Variants of a minibinder against human CXXC motif containing zinc binding protein

The target was the human CXXC motif containing zinc binding protein.

Target sequence: MGKIALQLKATLENITNLRPVGEDFRWYLKMKCGNCGEISDKWQYIRLMDSVALKGGRGSASMVQKCKLCARENSIEILSSTIKPYNAEDNENFKTIVEFECRGLEPVDFQPQAGFAAEGVESGTAFSDINLQEKDWTDYDEKAQESVGIYEVTHQFVKC

Starting binder sequence: QSLSEQLDELLKEVAQVLAELLAGAEDEDVEAAARRYERLQESYRRLAGEVASTKATRRERRKVERTARYAQAAQEEIERRRQ

Modelled complex:
């Protein structure tokens, strides 16, 4: 059992408070079995709303999955209290945006998709349902009279 | 002035035309906005052509796409107001 942090890095243009929104936000991950090292050949997603109980009163998880190779029953949990925004001061640095409690399912890749929100850094203009599938996004902030954007989105995982 | 900066300025100007139209401009103001928009279309075609003909960055290509969406919205509003 151990924690893994997902860190995001992006170039922000006139944007702050970039964050996932809602318990239905889909964290698309590729998983590795901590017992045998088998890596999933497909993207899977987990959500806060999909919590399931673990056996023996050991709390909950966001996904429970039996490894197709070694048959070990594994789980992963989104630690909701660790979800943090990526702010203007984080620009071009890695920052932890979520942590996972890993009980045999270890995330090894992440694909951002829809469901992000952010605001104009000076204006507070709200931007919702931002899709980062292309690793970038741009729009126009009418209140501030300037372009806004999120570019060169990358990620990494760090044991913590 | 970089290509990215030129695209930012173009988007700003197209967005301003759209905002003026949506604010309920008078008929003569609509025609002035339409004439300004026609000049912006020339700039758009030039900058989009430069993006298409060079090793444009992904950021530059996305800015062309965003500008095109605002331009389409402005064109549709001009047509709506002229009916």
């Amino acid at each position: 059992m151990g924690k893994i942090a997902l860190q995001l890095k992006a170039t922000l243009e006139n944007i702050t408070n970039l964050r996932p929104v809602g318990e239905d936000f889909r964290w698309y991950l590729k998983m590795k079995c901590g017992n045998c090292g088998e890596i999933s050949d497909k993207w899977q997603y987990i959500r806060l709303m999909d919590s399931v109980a673990l056996k023996g009163g050991r709390g909950s998880a966001s996904m429970v999955q039996k490894c197709k190779l070694c048959a070990r029953e594994n789980s992963i949990e989104i630690l909701s209290s660790t979800i943090k925004p990526y702010n203007a001061e984080d620009n071009e640095n890695f920052k932890t945006i979520v942590e996972f409690e890993c009980r045999g399912l270890e995330p090894v890749d992440f694909q951002p998709q829809a469901g992000f929100a952010a605001e104009g850094v000076e204006s507070g203009t709200a931007f919702s349902d931002i899709n980062l599938q292309e690793k970038d996004w741009t729009d126009y902030d009418e209140k501030a009279q300037e372009s806004v954007g999120i570019y060169e989105v990358t990620h990494q995982f760090v044991k913590c | 002035q970089s290509l990215s900066e030129q695209l930012d300025e173009l988007l700003k100007e197209v967005a301003q035309v759209l905002a003026e139209l949506l604010a309920g401009a008078e008929d003569e103001d609509v025609e002035a906005a339409a004439r300004r928009y026609e000049r912006l279309q020339e700039s758009y075609r030039r900058l989009a052509g430069e993006v298409a003909s060079t090793k444009a960055t992904r950021r530059e290509r996305r800015k062309v796409e965003r500008t095109a969406r605002y331009a389409q919205a402005a064109q549709e509003e001009i047509e709506r107001r002229r009916q």

Every structure and every effect on binding described here came from computation, and none was measured in an experiment.

The first design changed binder Asp8 to Gln in helix 1 and Arg59 to Glu in helix 3. Neither old residue had assignable contacts, because the starting binder, which served as the initial reference, could not be placed reliably on the target. Predicted affinity decreased. The variant's placement was also uncertain, leaving no structural explanation.

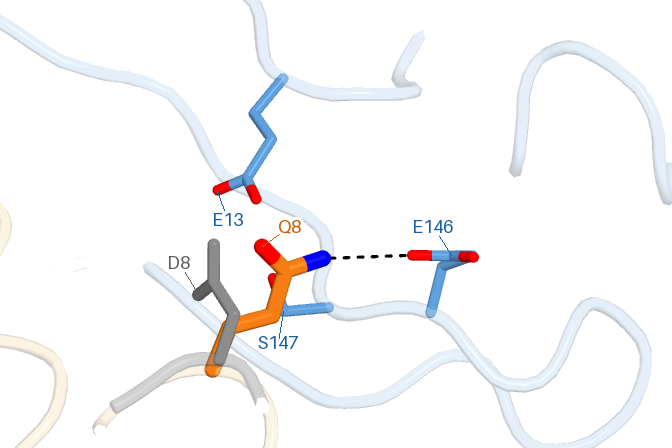
Binder Asp8 to Gln, with the old side chain in gray, the new one in orange, and target Glu13, Glu146 and Ser147 in blue. In every panel, a dashed line is a polar contact in that particular model; only those that persist from model to model count as bonds in the text.

Binder Leu11 to Glu and Lys63 to Gln came next, again at positions without known partners. Predicted affinity was essentially unchanged, and the binding mode remained unresolved.

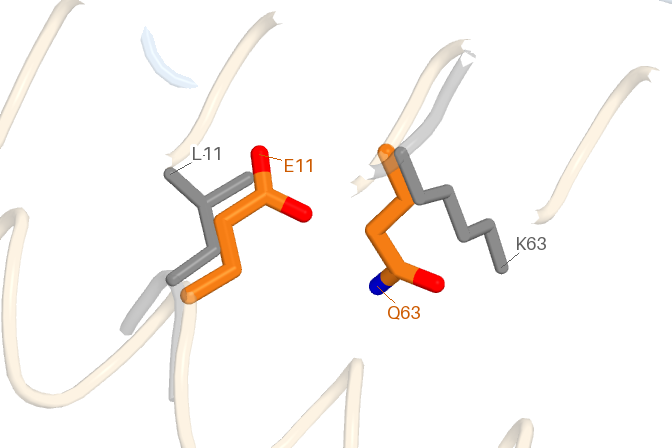
Binder Leu11 to Glu and Lys63 to Gln, with no target residue near enough to draw.

Three helix 3 arginines, also without defined contacts, were then replaced: Arg59 to Ile, Arg62 to Trp and Arg66 to Ser. This design scored far above the start and became the reference. It took a definite position, with Ile59 against target Asp136, Trp137, Thr138 and Tyr151, and Trp62 on target Thr138, while Ser66 found no lasting partner. Nonpolar side chains may have suited this strand surface better than a row of arginines, though no mutation was tested alone.

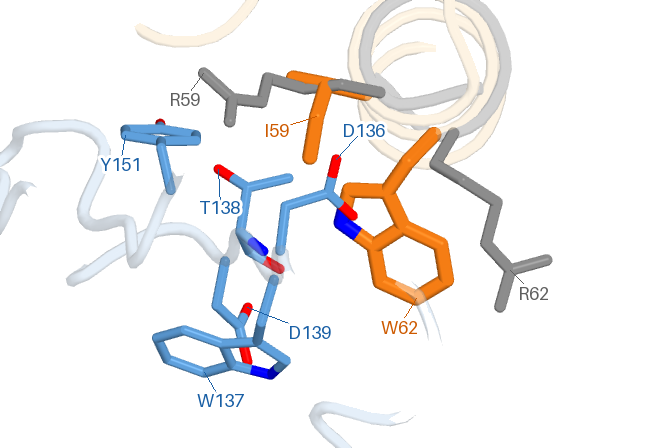
Binder Arg59 to Ile and Arg62 to Trp, beside target Asp136, Trp137, Thr138 and Tyr151.

The next design combined Ile59 to Arg, Trp62 to Leu and Lys63 to Val. Ile59 had occupied the patch around target Trp137, while Trp62 rested on target Thr138 and Lys63 grazed it. The result scored level with the reference, which was kept. In a shifted pose, Arg59 formed a salt bridge with target Glu13, and Leu62 met target Asp136, Thr138 and Tyr151, with a backbone hydrogen bond to Thr138. These gains may have offset the lost isoleucine packing.

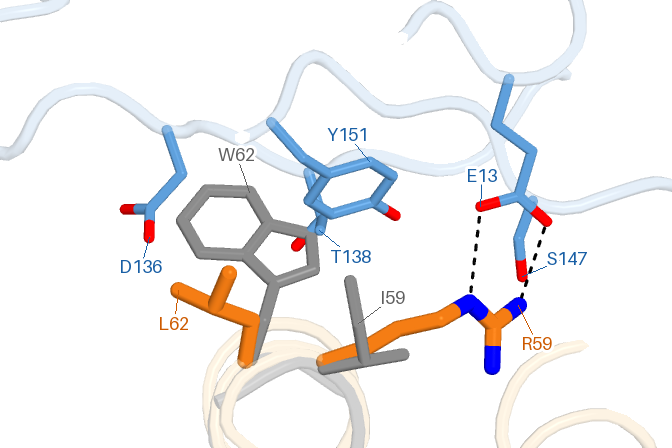
Binder Ile59 to Arg and Trp62 to Leu, near target Glu13, Asp136, Thr138 and Tyr151.

In helix 1, Asp8 to His was paired with Leu11 to Met. Asp8 had hydrogen-bonded to target Ser147, close to the like charge of target Glu13, and Leu11 had lain against target Tyr140. The pair was predicted to weaken binding greatly. No dependable pose remained, so any benefit from easing the charge repulsion was apparently outweighed.

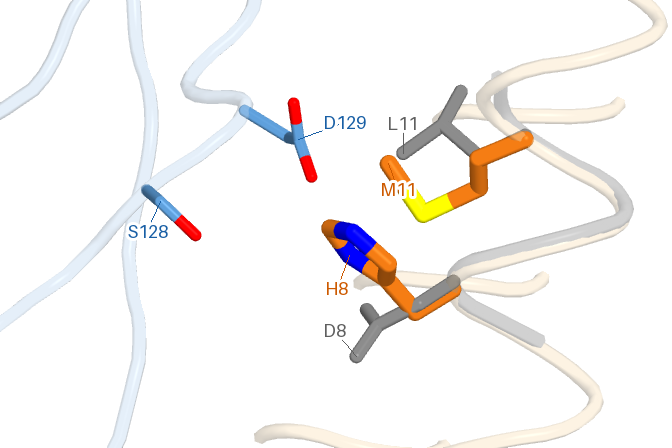
Binder Asp8 to His and Leu11 to Met, with target Ser128 and Asp129.

Another design carried Ala15 to Gln, Trp62 to Arg and Ala68 to Ile. Ala15 had touched target Tyr140 and Trp62 target Thr138, whereas Ala68 had no regular partner. Predicted affinity fell sharply, and the binder lost its defined placement. Crowding at position 15 or the return of charge at 62 could have been responsible.

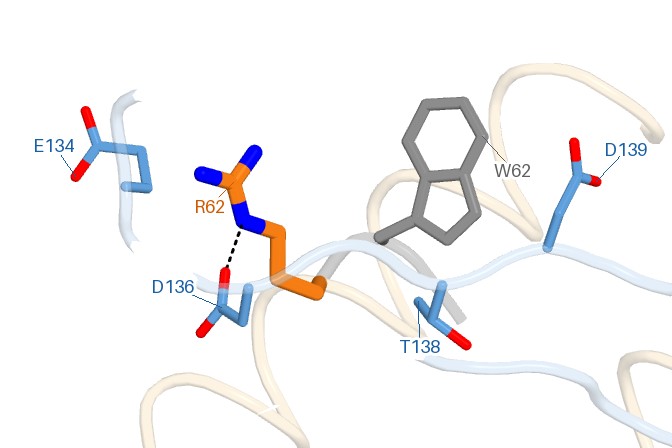
Binder Trp62 to Arg, beside target Glu134, Asp136, Thr138 and Asp139.

Lys12 to Val and Ile59 to Met altered a lysine that brushed target Tyr140 and Gln145 and the isoleucine seated by target Trp137 and Tyr151. Together they were expected to hurt severely. With no trustworthy pose the cause stayed unclear, although valine's modest helix propensity may have contributed.

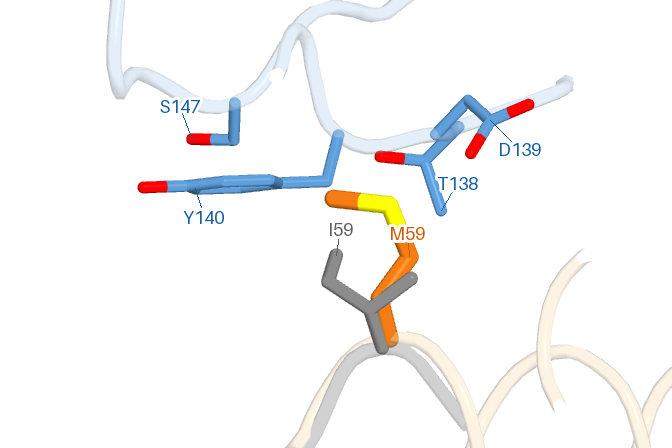
Binder Ile59 to Met, with target Thr138, Asp139, Tyr140 and Ser147.

Gln16 to Arg, at a residue in faint contact with target Gln145, was then joined with Ile59 to Arg at the same Trp137 patch. The design scored far below the reference and could not be positioned with confidence. Isoleucine's packing may have been lost without compensation, but the effect of Arg16 could not be separated.

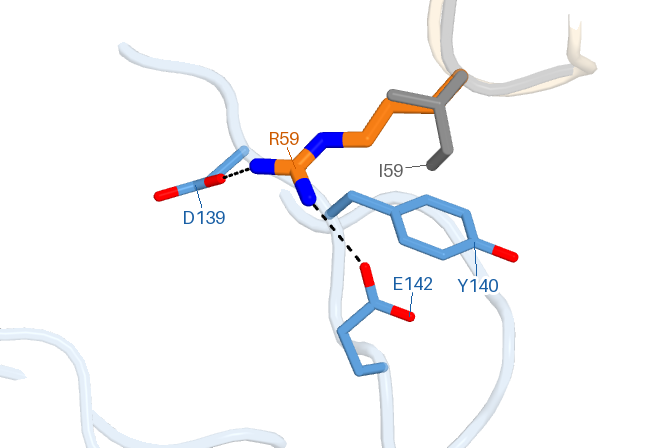
Binder Ile59 to Arg, with target Asp139, Tyr140 and Glu142.

Ile59 to Arg and Trp62 to Leu were next tried as a pair, replacing side chains that both leaned on target Thr138. Predicted affinity decreased. The binder shifted, placing Arg59 on target Tyr151 and Leu62 on target Asp136, Thr138 and Tyr151, and Tyr70 lost its hydrogen bond to target Glu142. Here Lys63 paired with target Glu13. The earlier version that also carried Val63 had held level, so valine seemed useful in this setting, perhaps by leaving that glutamate to Arg59.

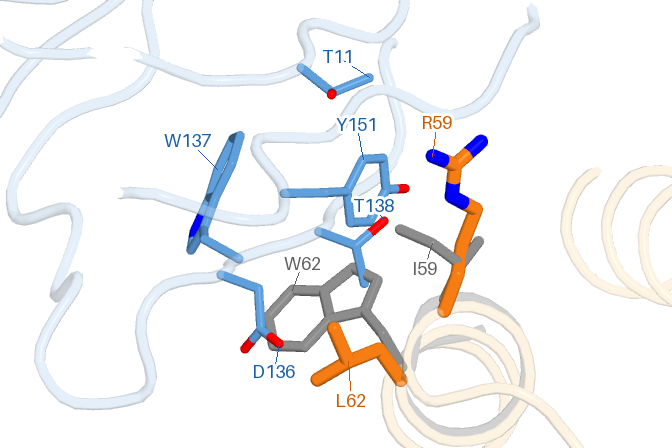
Binder Ile59 to Arg and Trp62 to Leu, near target Asp136, Trp137, Thr138 and Tyr151.

Asp8 to Tyr and Lys63 to His put rings in place of the hydrogen-bond partner of target Ser147 and the lysine skimming target Thr138. They were predicted to destabilize the complex markedly, and no clear binding mode emerged. Tyrosine may have been too bulky for the aspartate's site.

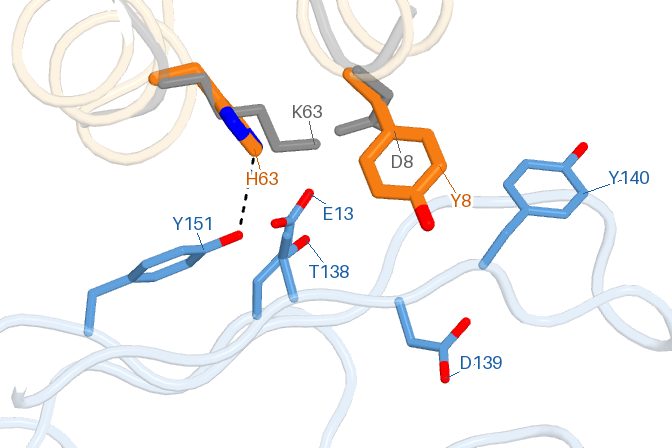
Binder Asp8 to Tyr and Lys63 to His, with target Glu13, Thr138, Tyr140 and Tyr151.

The following design comprised Ala15 to Ile, Arg58 to Glu and Trp62 to Thr. Ala15 and Trp62 had rested on target Tyr140 and Thr138, respectively. Arg58 had lain along target Glu134 and held target Asp136 through a salt bridge and a hydrogen bond to its backbone. The design scored below the reference. It bound in a different modelled orientation, with Ile15 on target Asp139, Thr62 on target Asp136 and Tyr151, and Glu58 close to target Glu152. A negative charge at 58 probably suited this acidic surface poorly.

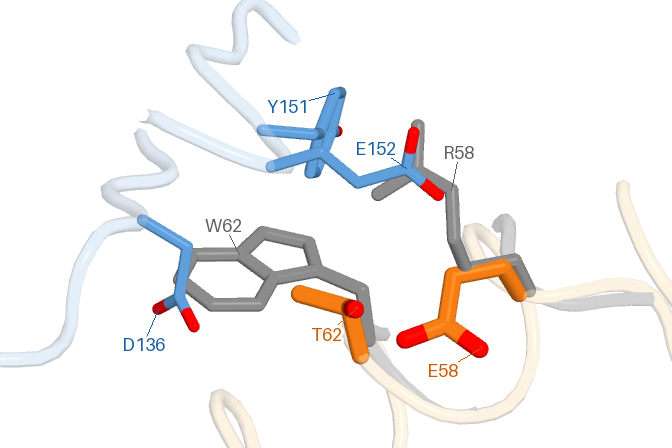
Binder Arg58 to Glu and Trp62 to Thr, beside target Asp136, Tyr151 and Glu152.

Ile59 to Arg was then combined with Ser66 to Val, changing the isoleucine on the target's Trp137 patch and a serine without a steady partner. Predicted affinity increased, and this became the reference. Val66 settled against target Thr138 and Asp139, Arg59 kept contact with target Tyr151, and Trp62 gained a hydrogen bond to target Asp136. Since Arg59 had brought no gain in other combinations, valine's added packing was the likelier cause, though it was not isolated.

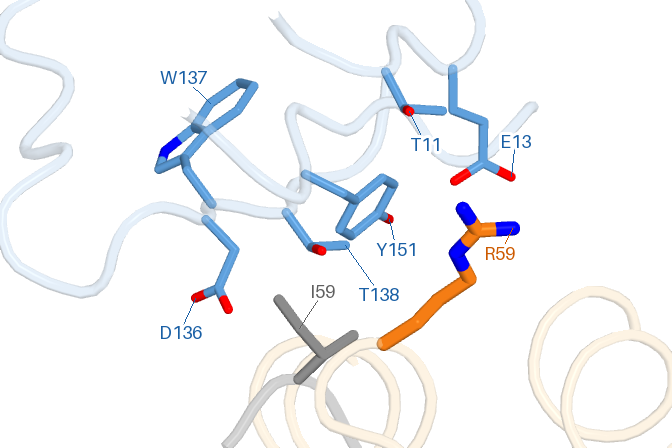
Binder Ile59 to Arg, near target Glu13, Asp136, Trp137, Thr138 and Tyr151.

On this background came Arg58 to Gly, Trp62 to Leu and Lys63 to Val. Arg58 had formed salt bridges with target Glu134 and Asp136, Trp62 had covered target Asp136 through Thr138, and Lys63 had paired with target Glu13. Binding was predicted to stay about the same, and the reference stood. Gly58 lost contact and Val63 only grazed target Thr138, but Leu62 covered the tryptophan's patch. Arg59 took over target Glu13 and hydrogen-bonded to target Tyr151, which may have balanced the losses.

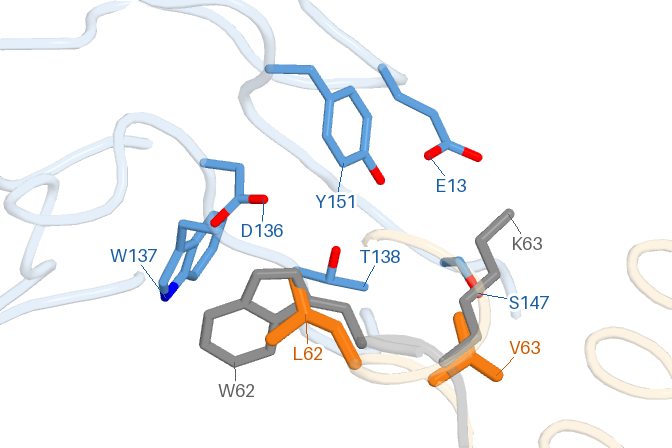
Binder Trp62 to Leu and Lys63 to Val, beside target Glu13, Asp136, Trp137 and Thr138.

Asp8 to His, Trp62 to His and Val66 to Tyr replaced the hydrogen-bond partners of target Ser147 and Asp136 and the valine on target Thr138 and Asp139. A large drop in predicted affinity followed, and the pose became uncertain. Tyrosine may have overfilled the valine's site, although His8 had also appeared in an earlier steep decline.

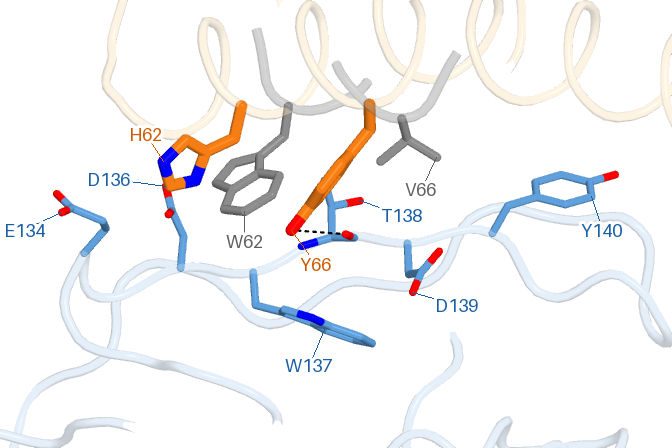
Binder Trp62 to His and Val66 to Tyr, with target Glu134 and Asp136 through Tyr140.

Leu22 to Arg, at a helix 1 position without persistent target contact, was paired with Trp62 to Leu, over target Asp136 through Thr138. The mutations were predicted to strengthen binding, and both entered the reference. Leu62 lay against target Asp136 and Thr138, while Arg22 remained unengaged. The contacts did not explain the gain, though added positive charge might have attracted the acidic target surface from a distance.

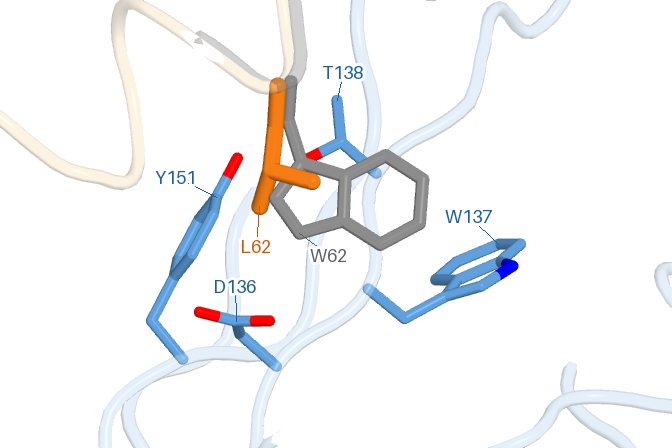
Binder Trp62 to Leu, beside target Asp136, Trp137, Thr138 and Tyr151.

Lys63 to Val was next combined with Tyr70 to Lys. Lys63 had bridged to target Glu13, and Tyr70 had lain against target Tyr140 and Glu142, hydrogen-bonding to the latter. The design scored far below the reference. Lys70 still touched target Tyr140 and formed a salt bridge with Glu142, and Arg59 picked up target Glu13. However, the links from Asp8 to target Ser147 and from Arg69 to target Asp139 disappeared. Because Val63 had been tolerated before, loss of the aromatic ring was the more plausible cause.

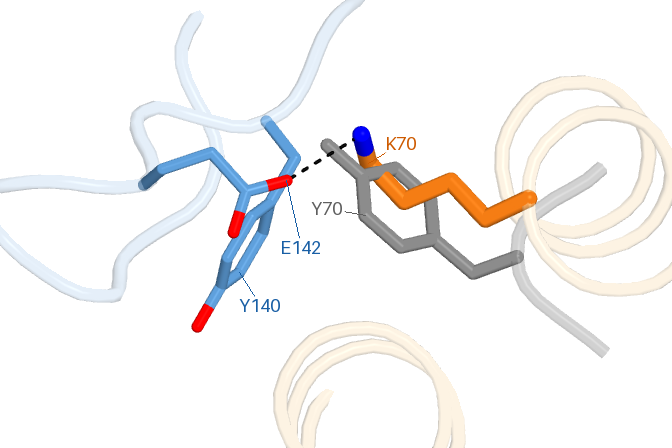
Binder Tyr70 to Lys, next to target Tyr140 and Glu142.

Arg59 to Met, Lys63 to Arg and Val66 to His changed the helix 3 residues that met target Tyr151, Glu13, and Thr138 with Asp139, respectively. The set was predicted to destabilize the complex greatly and gave no reliable pose. Like tyrosine, histidine may have been too large at 66, but the other mutations could have shared the blame.

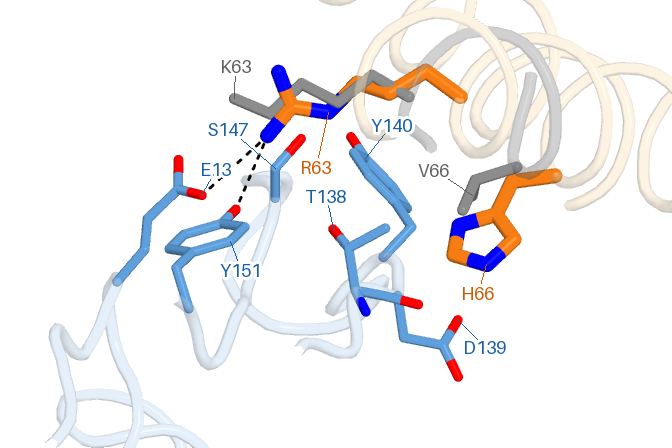
Binder Lys63 to Arg and Val66 to His, near target Glu13, Thr138, Asp139 and Tyr140.

Leu11 to Tyr and Leu62 to Tyr enlarged one leucine lying on target Tyr140 and another on target Asp136 and Thr138. Predicted affinity decreased steeply, and the binder's placement was again unresolved. Position 62 had accommodated tryptophan, so size alone was an unlikely explanation there; crowding at 11 or poorly placed hydroxyl groups were possibilities.

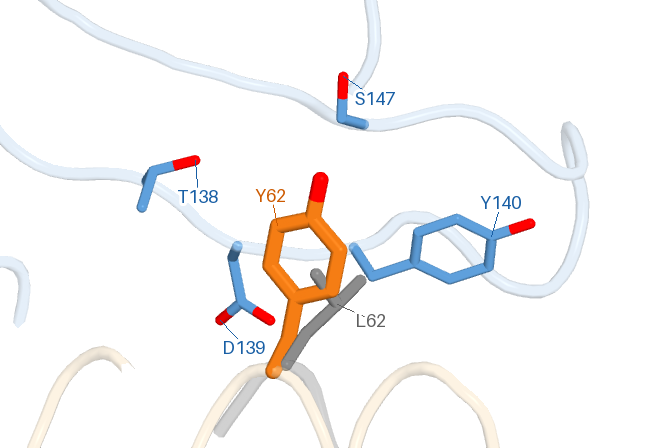
Binder Leu62 to Tyr, with target Thr138, Asp139, Tyr140 and Ser147.

The best design overall was the reference established by Leu22 to Arg and Trp62 to Leu. It scored far above the start, had a confidently modelled interface, and differed from the starting binder by Leu22 to Arg, Arg62 to Leu and Arg66 to Val.

Final binder sequence: QSLSEQLDELLKEVAQVLAELRAGAEDEDVEAAARRYERLQESYRRLAGEVASTKATRRERLKVEVTARYAQAAQEEIERRRQ

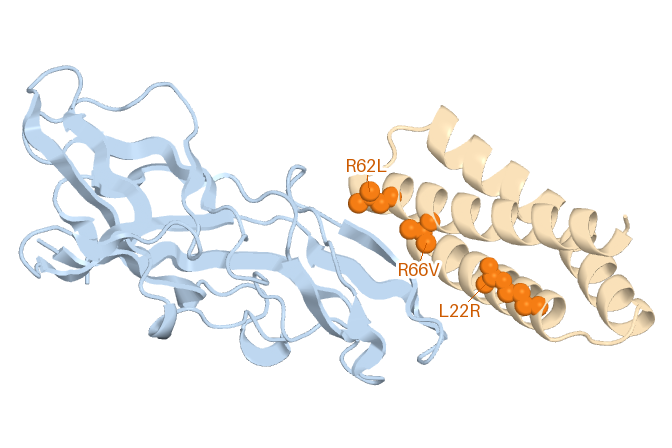
The whole final complex, with the target in pale blue, the binder in pale orange and the side chains that differ from the start as orange spheres.

Taken together, the predictions favored a binder whose helix 3 laid nonpolar side chains over target Thr138: leucine or tryptophan at 62 and a compact valine at 66. Around them, positive residues met the target's acids, with Arg58 at target Asp136, Lys63 at target Glu13 and Arg69 at target Asp139, although the first two were dispensable in a design where Arg59 took over Glu13. Position 59 reached target Tyr151 as either isoleucine or arginine, depending on its neighbors. Target Tyr140 was best served by binder Tyr70, Leu11 and the small Ala15, while Asp8 hydrogen-bonded to target Ser147 and Lys12 rested on target Gln145.

The predictions disfavored designs with arginine at binder position 62, rings at 8, 11 or 66, larger residues at 15, an acid at 58, methionine at 59 or lysine at 70. Each of these came with other mutations, so the individual preferences remained inferences.